# Designing a minibinder for a Ruminococcus Imm42 family immunity protein

A surface that mixes oily side chains with polar and acidic ones poses a chemical problem: a binder must cover the former without stranding the latter away from water or a bonding partner. Here that surface belongs to an Imm42 family immunity protein from Ruminococcus, and the binder is a helical protein of 76 residues. All structures and outcomes come from computational predictions of the interface, not from measurements.

Target sequence: MVIGDPYKFSIIFDRVDKWNMSINDNNGYLNLSIDSEIFPKKLINTIVNTSLFDIKNSLNNIPVDTSIYNMNTSEAFKTLYNLVYPVEFENDNDYRYELSPMALTDENAFVFAVKGKGKVKIVASILEYDYENSRYIFNDKVIEVILEQDEIAEIVNNIDDIINGYIEPEE

Starting binder: MKPEAIFSIMRSLLGRNARRPSRRTIGLLEAGIDRLERQEGSLTPDERRTSRALIAEARTAIAETEVMLEAAKKAR

In silico complex, binder last:
């Protein structure tokens, strides 16, 4: 099943009946599609409705920051990463900018969002972990898409429909 | 959202927070509490009892996690 526009930003998921003991069990897989790219490439095993709820909550709470919105793709990603995962231990994490559910970040797939100019900028990258320095390494492979606020609202509404169990039976 | 769906989500989040306490997870628990409170008027008596028990459990988990995070911050 797909929520959203796979050429811009979408959620690709399926509940796997063989893993679920009842119709309300929600084990399955969930990935994103960002700028026509499956993100990440590996299938992500998760409790689907919990990950959908995580994404919905993130989409509903994206902060406005026009300065960050106006940055180029790579600068925006690095700035947002450092707001969510600050280097200095005494800083609080600002998870409002994080769009990726925890199931994706466990696989080194990071997605952030920021509002500006009445729109939403989404930036995404898969990072390598540097075990010598115990930190992620930024790279130049950053995906960017821009969504309208009504596109976000439509995704949120479709998530609600899926969580409420409005799912057509598969053939 | 069907009551059973949000109940299942809250149980999943509580389990996650028990294994890996975090500000990210308690933020989701807070959003779930808001959802449960908004729908309380449409619940059956049994569903309302379940909902209130989950809210109480979630509030306890949030408070304990906040204390732990504040203590870690102040220990610097």
């Amino acid at each position: 099943m797909v929520i959203g526009d796979p050429y811009k930003f979408s959620i690709i998921f399926d509940r796997v009946d063989k893993w679920n003991m009842s119709i309300n069990d929600n084990n399955g897989y969930l990935n994103l599609s960002i700028d026509s790219e499956i993100f990440p490439k590996k299938l992500i095993n998760t409790i689907v409705n919990t990950s959908l709820f995580d994404i919905k909550n993130s989409l509903n709470n994206i902060p406005v920051d026009t300065s960050i919105y106006n940055m180029n793709t790579s600068e925006a990603f690095k700035t947002l990463y450092n707001l969510v995962y600050p280097v200095e231990f005494e800083n609080d994490n600002d998870y409002r900018y994080e769009l990726s559910p925890m199931a994706l970040t466990d696989e080194n797939a990071f997605v952030f969002a920021v509002k500006g100019k009445g729109k939403v900028k989404i930036v995404a990258s898969i990072l390598e972990y540097d075990y010598e320095n115990s930190r992620y390494i930024f790279n130049d492979k950053v995906i960017e898409v821009i969504l309208e606020q009504d596109e976000i609202a439509e995704i949120v509404n479709n998530i609600d429909d899926i969580i409420n169990g409005y799912i057509e039976p598969e053939e | 959202m069907k009551p059973e769906a949000i109940f299942s989500i809250m149980r999943s989040l509580l389990g996650r927070n028990a294994r890996r306490p975090s500000r990210r997870t308690i933020g989701l628990l807070e959003a779930g509490i808001d959802r449960l409170e908004r729908q309380e008027g449409s619940l059956t008596p049994d569903e309302r009892r379940t909902s209130r028990a989950l809210i109480a459990e979630a509030r306890t988990a949030i408070a304990e996690t906040e204390v732990m995070l504040e203590a870690a911050k102040k220990a610097r």

Each round alters the current lead, meaning the best design so far. Residues belong to the binder unless identified as the target's.

## Round 1: K2L, L13K, R16M, R23M

Q: Compared with the starting design, does this version improve predicted binding?

A: No, it declines sharply, and the starting design remains the lead. Beforehand, K2, L13, R16 and R23 rest against target N164, T50, M102 and Y95, respectively. The variant cannot be placed reliably on the target, and no single change can be blamed.

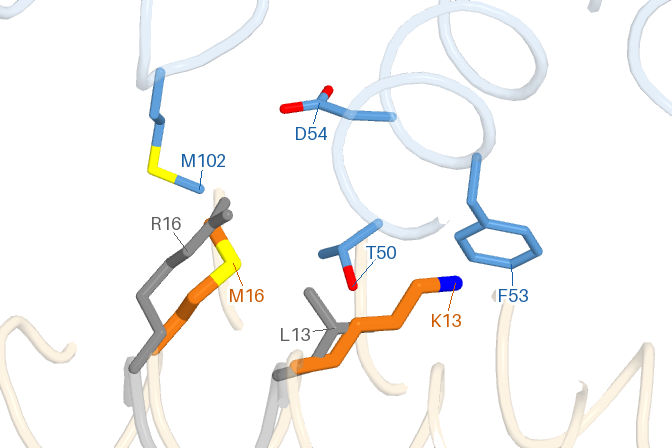
R16M and L13K are overlaid on the earlier pose near target T50 and M102, with old side chains gray, new ones orange and target residues blue. Only one of the repeated predictions is pictured each time, with dashes for its possible hydrogen bonds; the text counts only contacts that most of the models share.

## Round 2: L13N, R16M, L28V, A31D

Q: Do these changes confer better modelled recognition of the target?

A: No, it becomes far worse, and they are dropped. In the lead, L28 lies against target D54 and N57, and A31 against target F53. The variant has no dependable pose. Putting a charge beside that aromatic ring may hurt, as may replacing L13 and R16 again.

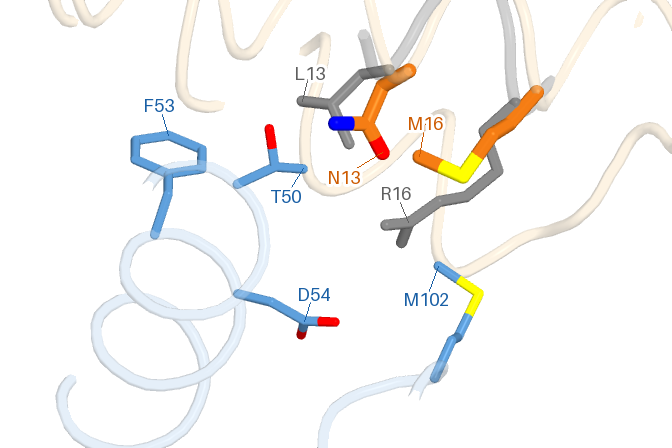
R16M and L13N are overlaid on the earlier pose near target T50, F53, D54 and M102.

## Round 3: G32L

Q: Is predicted binding preserved in the G32L variant?

A: It is preserved and improved, making this the current lead. Glycine only grazes target F53, whereas leucine packs against it, probably burying more of the hydrophobic ring. Other contacts shift too: R24, for example, gains a hydrogen bond to target S58, while I6 loses contact with target F53.

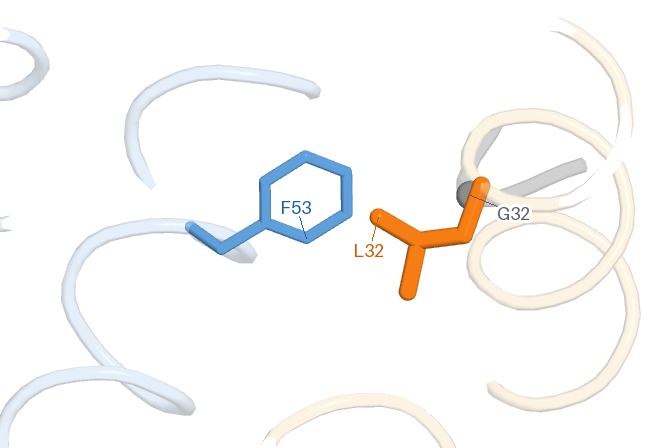
G32L is shown beside target F53.

## Round 4: S12D, R23Y, E40D

Q: Is this version expected to bind better than the current lead?

A: Yes, predicted binding improves, and all three changes carry forward. D12 keeps serine's hydrogen bond and packing with target T50 and also reaches target I47. Y23 only brushes target Y95, where arginine had packed, and position 40 has no lasting contact either way. Elsewhere, R16 loses a salt bridge to target D54. Aspartate's longer reach may explain the gain, but it is not tested alone.

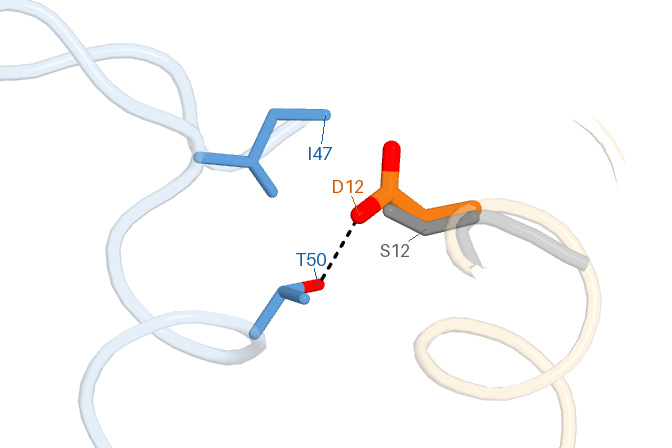
S12D is shown with target I47 and T50.

## Round 5: A31V, R35D, T60A, E66K

Q: Does this set enhance computed recognition?

A: Yes, it improves, and the variant becomes the lead. V31 sits against target F53, which alanine by now scarcely reaches. R35 touches that ring too, but holds its positive charge near target K56; D35 makes no steady contact. Positions 60 and 66 have none before or after. Closer packing and relief of repulsion are both plausible causes.

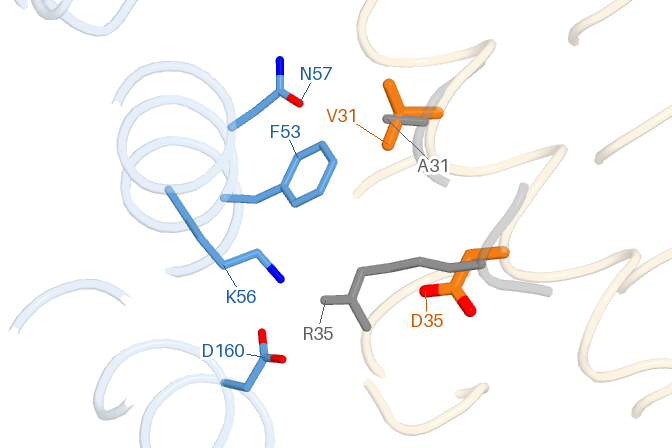
A31V and R35D are shown with target F53, K56, N57 and D160.

## Round 6: A5S

Q: Does predicted binding hold up with A5S?

A: Yes, it is essentially preserved, and the lead keeps alanine. Packing against target I163 gives way to a hydrogen bond with that residue's backbone, apparently an even trade.

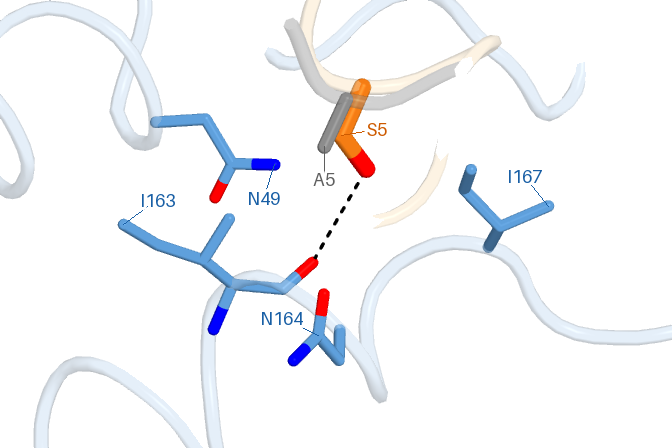
A5S is shown with target N49, I163, N164 and I167.

## Round 7: L13P, R20Y, R24L, R76E

Q: Relative to the current lead, does modelled binding improve?

A: No, it falls steeply, and the lead stands. In the lead, R20 forms a salt bridge with target D106, and R24 pairs with target D54 and E98. L13 touches target T50, and R76 target F89. The variant's placement is uncertain. Tyrosine and leucine cannot replace those charges, and proline may disrupt the first helix, so several causes are possible.

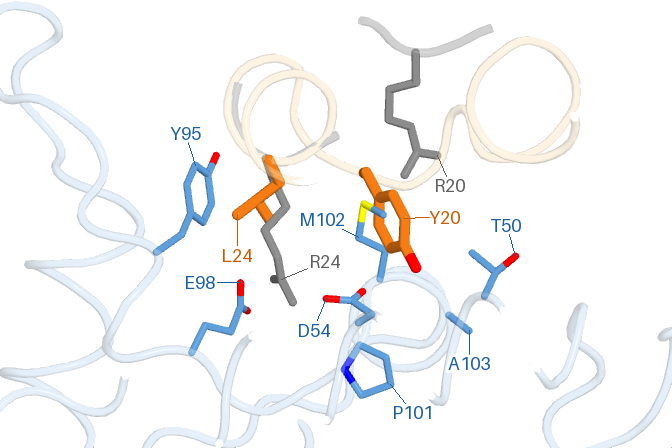
R24L and R20Y are overlaid on the earlier pose near target D54, Y95, E98 and M102.

## Round 8: M1S

Q: Does M1S give better predicted recognition?

A: No, it worsens, so methionine stays. M1 nestles against target F53 and I163, while serine merely skims target K56 and N164. The short, polar side chain probably leaves that hydrophobic patch less covered.

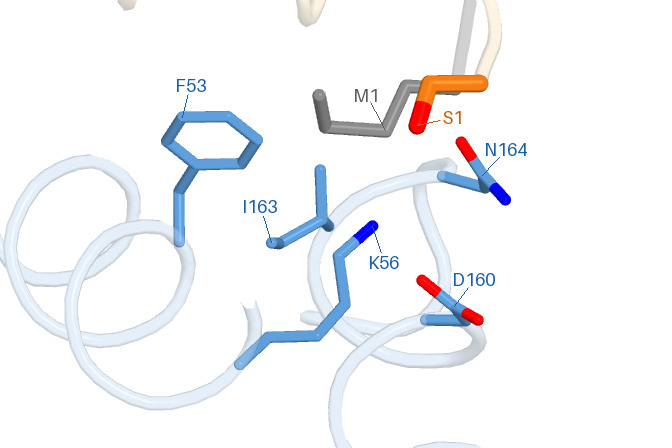
M1S is shown with target F53, K56, I163 and N164.

## Round 9: E4N, Y23R

Q: Is computed binding retained with this pair?

A: It is retained and improved, and both changes join the lead. Position 4 has no stable target contact in either form, and the restored R23 touches target Y95 as lightly as tyrosine does. The contacts do not explain the gain, although a more positive binder might suit this acidic site.

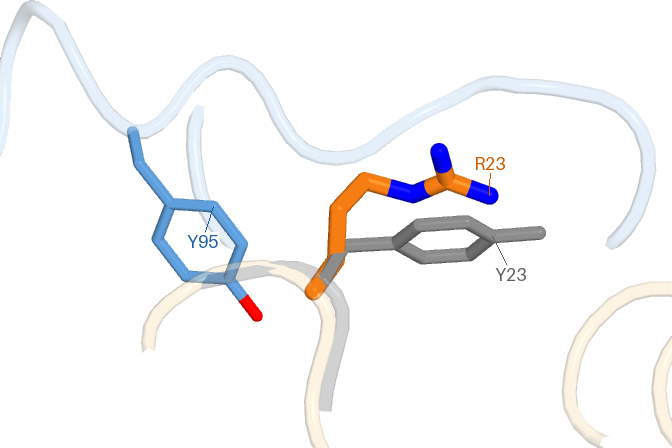
Y23R is shown beside target Y95.

## Round 10: R24Y

Q: Is the R24Y version predicted to outperform the current lead?

A: No, it fares far worse, and R24 stays. Besides pairing with target D54 and E98, arginine packs against target Y95, E98 and M102 and hydrogen-bonds to the backbone of target S100. With tyrosine, no convincing binding arrangement emerges. A neutral ring presumably cannot replace a flexible chain that delivers positive charge to these acids.

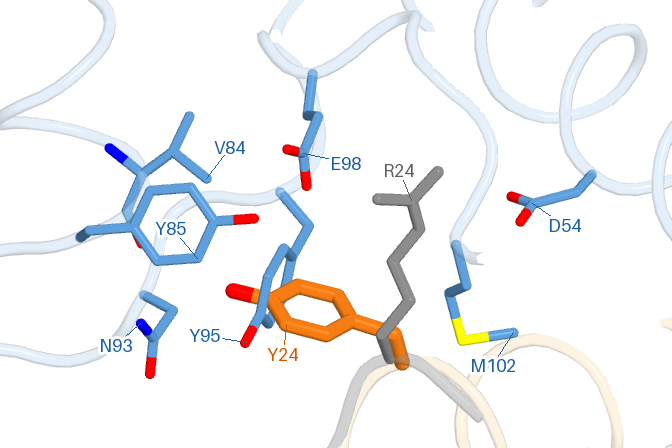
R24Y is overlaid on the earlier pose near target D54, Y95, E98 and M102.

## Round 11: K2E

Q: Does K2E improve modelled recognition?

A: No, it is about the same, and lysine remains. Both residues lie against target N164 and form a backbone hydrogen bond with it. A bond made through the backbone needs no particular side chain, which may be why reversing the charge is tolerated.

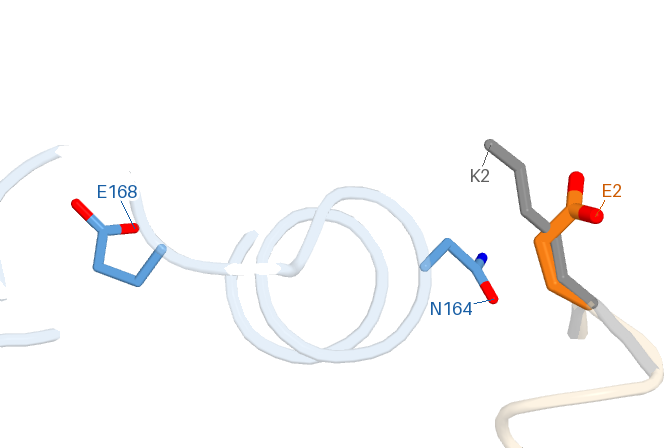
K2E is shown with target N164 and E168.

## Round 12: R16Q

Q: Is predicted binding maintained in the R16Q variant?

A: No, it is greatly reduced, and the change is discarded. R16 rests on target M102 and forms a salt bridge with target D106, whereas the variant cannot be positioned with confidence. Glutamine is polar but shorter and uncharged, suggesting that arginine's charge and reach matter.

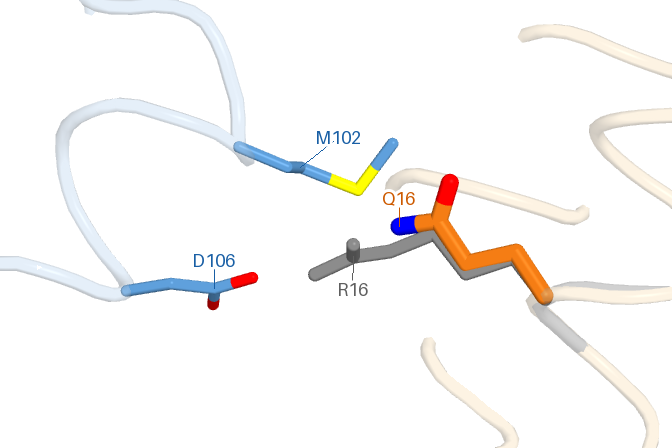
R16Q is overlaid on the earlier pose near target M102 and D106.

## Round 13: M1L, R20E, R24M, L28Y

Q: Does this version surpass the current lead in computed binding?

A: No, it declines severely, and nothing carries forward. No reliable pose is found. R24M removes the charge that pairs with target D54 and E98, and R20E substitutes an acid for a partner of target D106. Tyrosine may also crowd L28's place against target F53, D54 and N57. These effects and that of M1L cannot be separated.

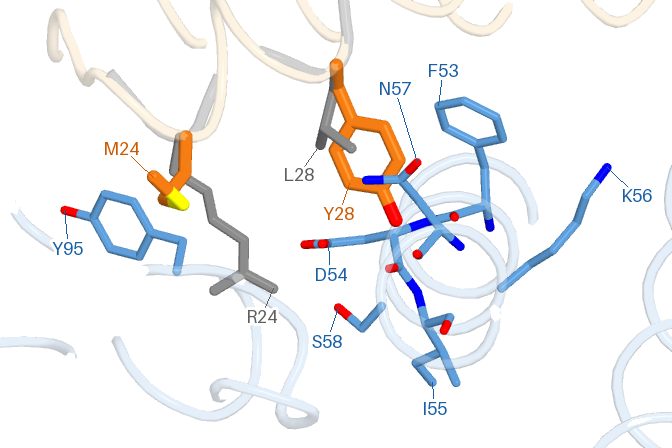
R24M and L28Y are overlaid on the earlier pose near target F53, D54, N57 and Y95.

## Round 14: M1V, D12L, R24W

Q: Do these changes strengthen predicted recognition?

A: No, it is much worse, and the lead is unchanged. The variant's position on the target is unresolved. Leucine's side chain cannot reproduce D12's hydrogen bond to target T50, and valine has less reach than M1. Given the result for R24Y, losing R24 could be enough by itself.

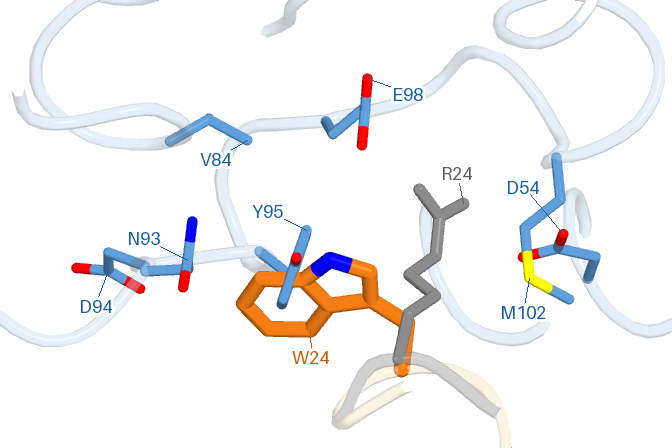
R24W is overlaid on the earlier pose near target D54, Y95, E98 and M102.

## Round 15: I9A, R16Q, D46E

Q: Is modelled binding preserved with this combination?

A: No, it drops a long way, and the lead is kept. I9 packs against target N49, T50 and F53, while alanine only grazes target T50. Q16 still touches target M102 but lacks the salt bridge to target D106. R24 loses its packing on target M102 and gains a hydrogen bond to the backbone of target E98. Position 46 has no steady contact either way. Since R16Q is damaging alone, the cost of I9A remains uncertain.

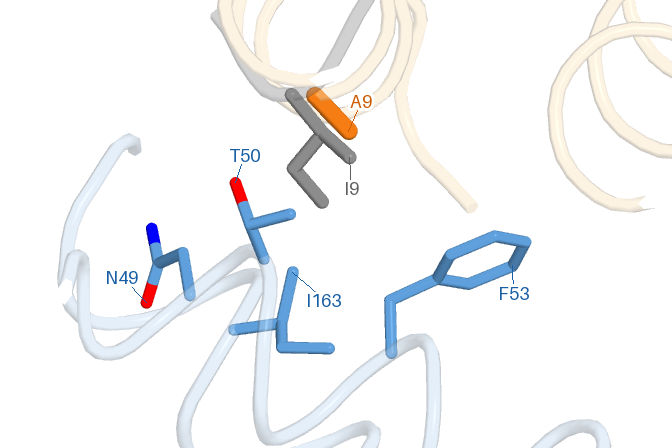
I9A is shown with target N49, T50, F53 and I163.

## The final design

The best design is the lead from round 9, which carries E4N, S12D, A31V, G32L, R35D, E40D, T60A and E66K. It is predicted to bind far better than the start, with a confidently modelled interface.

Final sequence: MKPNAIFSIMRDLLGRNARRPSRRTIGLLEVLIDDLERQDGSLTPDERRTSRALIAEARAAIAETKVMLEAAKKAR

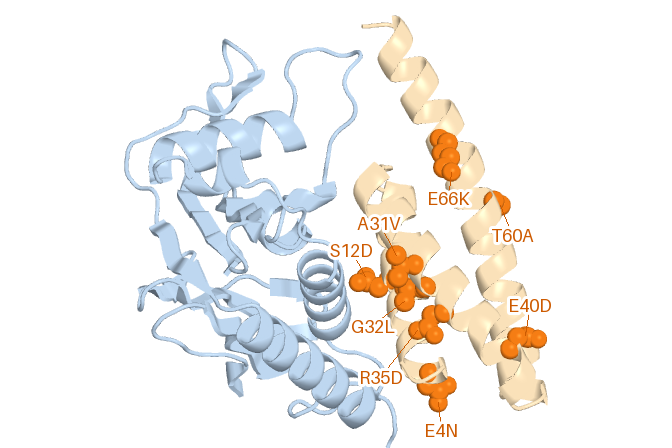
The final complex shows the target in pale blue and the binder in pale orange, with side chains that differ from the start as orange spheres.

## What this target wants from a binder

The predictions favor arginines facing the target's acids: R24 for target D54 and E98, and R16 for target D106. A single neutral replacement at either position is very costly. R20 also pairs with target D106, though it is never changed alone.

They also favor hydrophobic cover for target F53, supplied by M1, I9, L28, V31 and L32, with the clearest evidence for M1 and L32. Nearby, D12 hydrogen-bonds to target T50 and L13 packs against it. K73 meets target E90 and D92, and R76 meets target F89, but their individual worth is untested.

K2E and A5S are tolerated without benefit. The predictions argue against neutralizing R16 or R24, even with a large aromatic at 24, and against trading the hydrophobic side chains around target F53 for small or polar ones.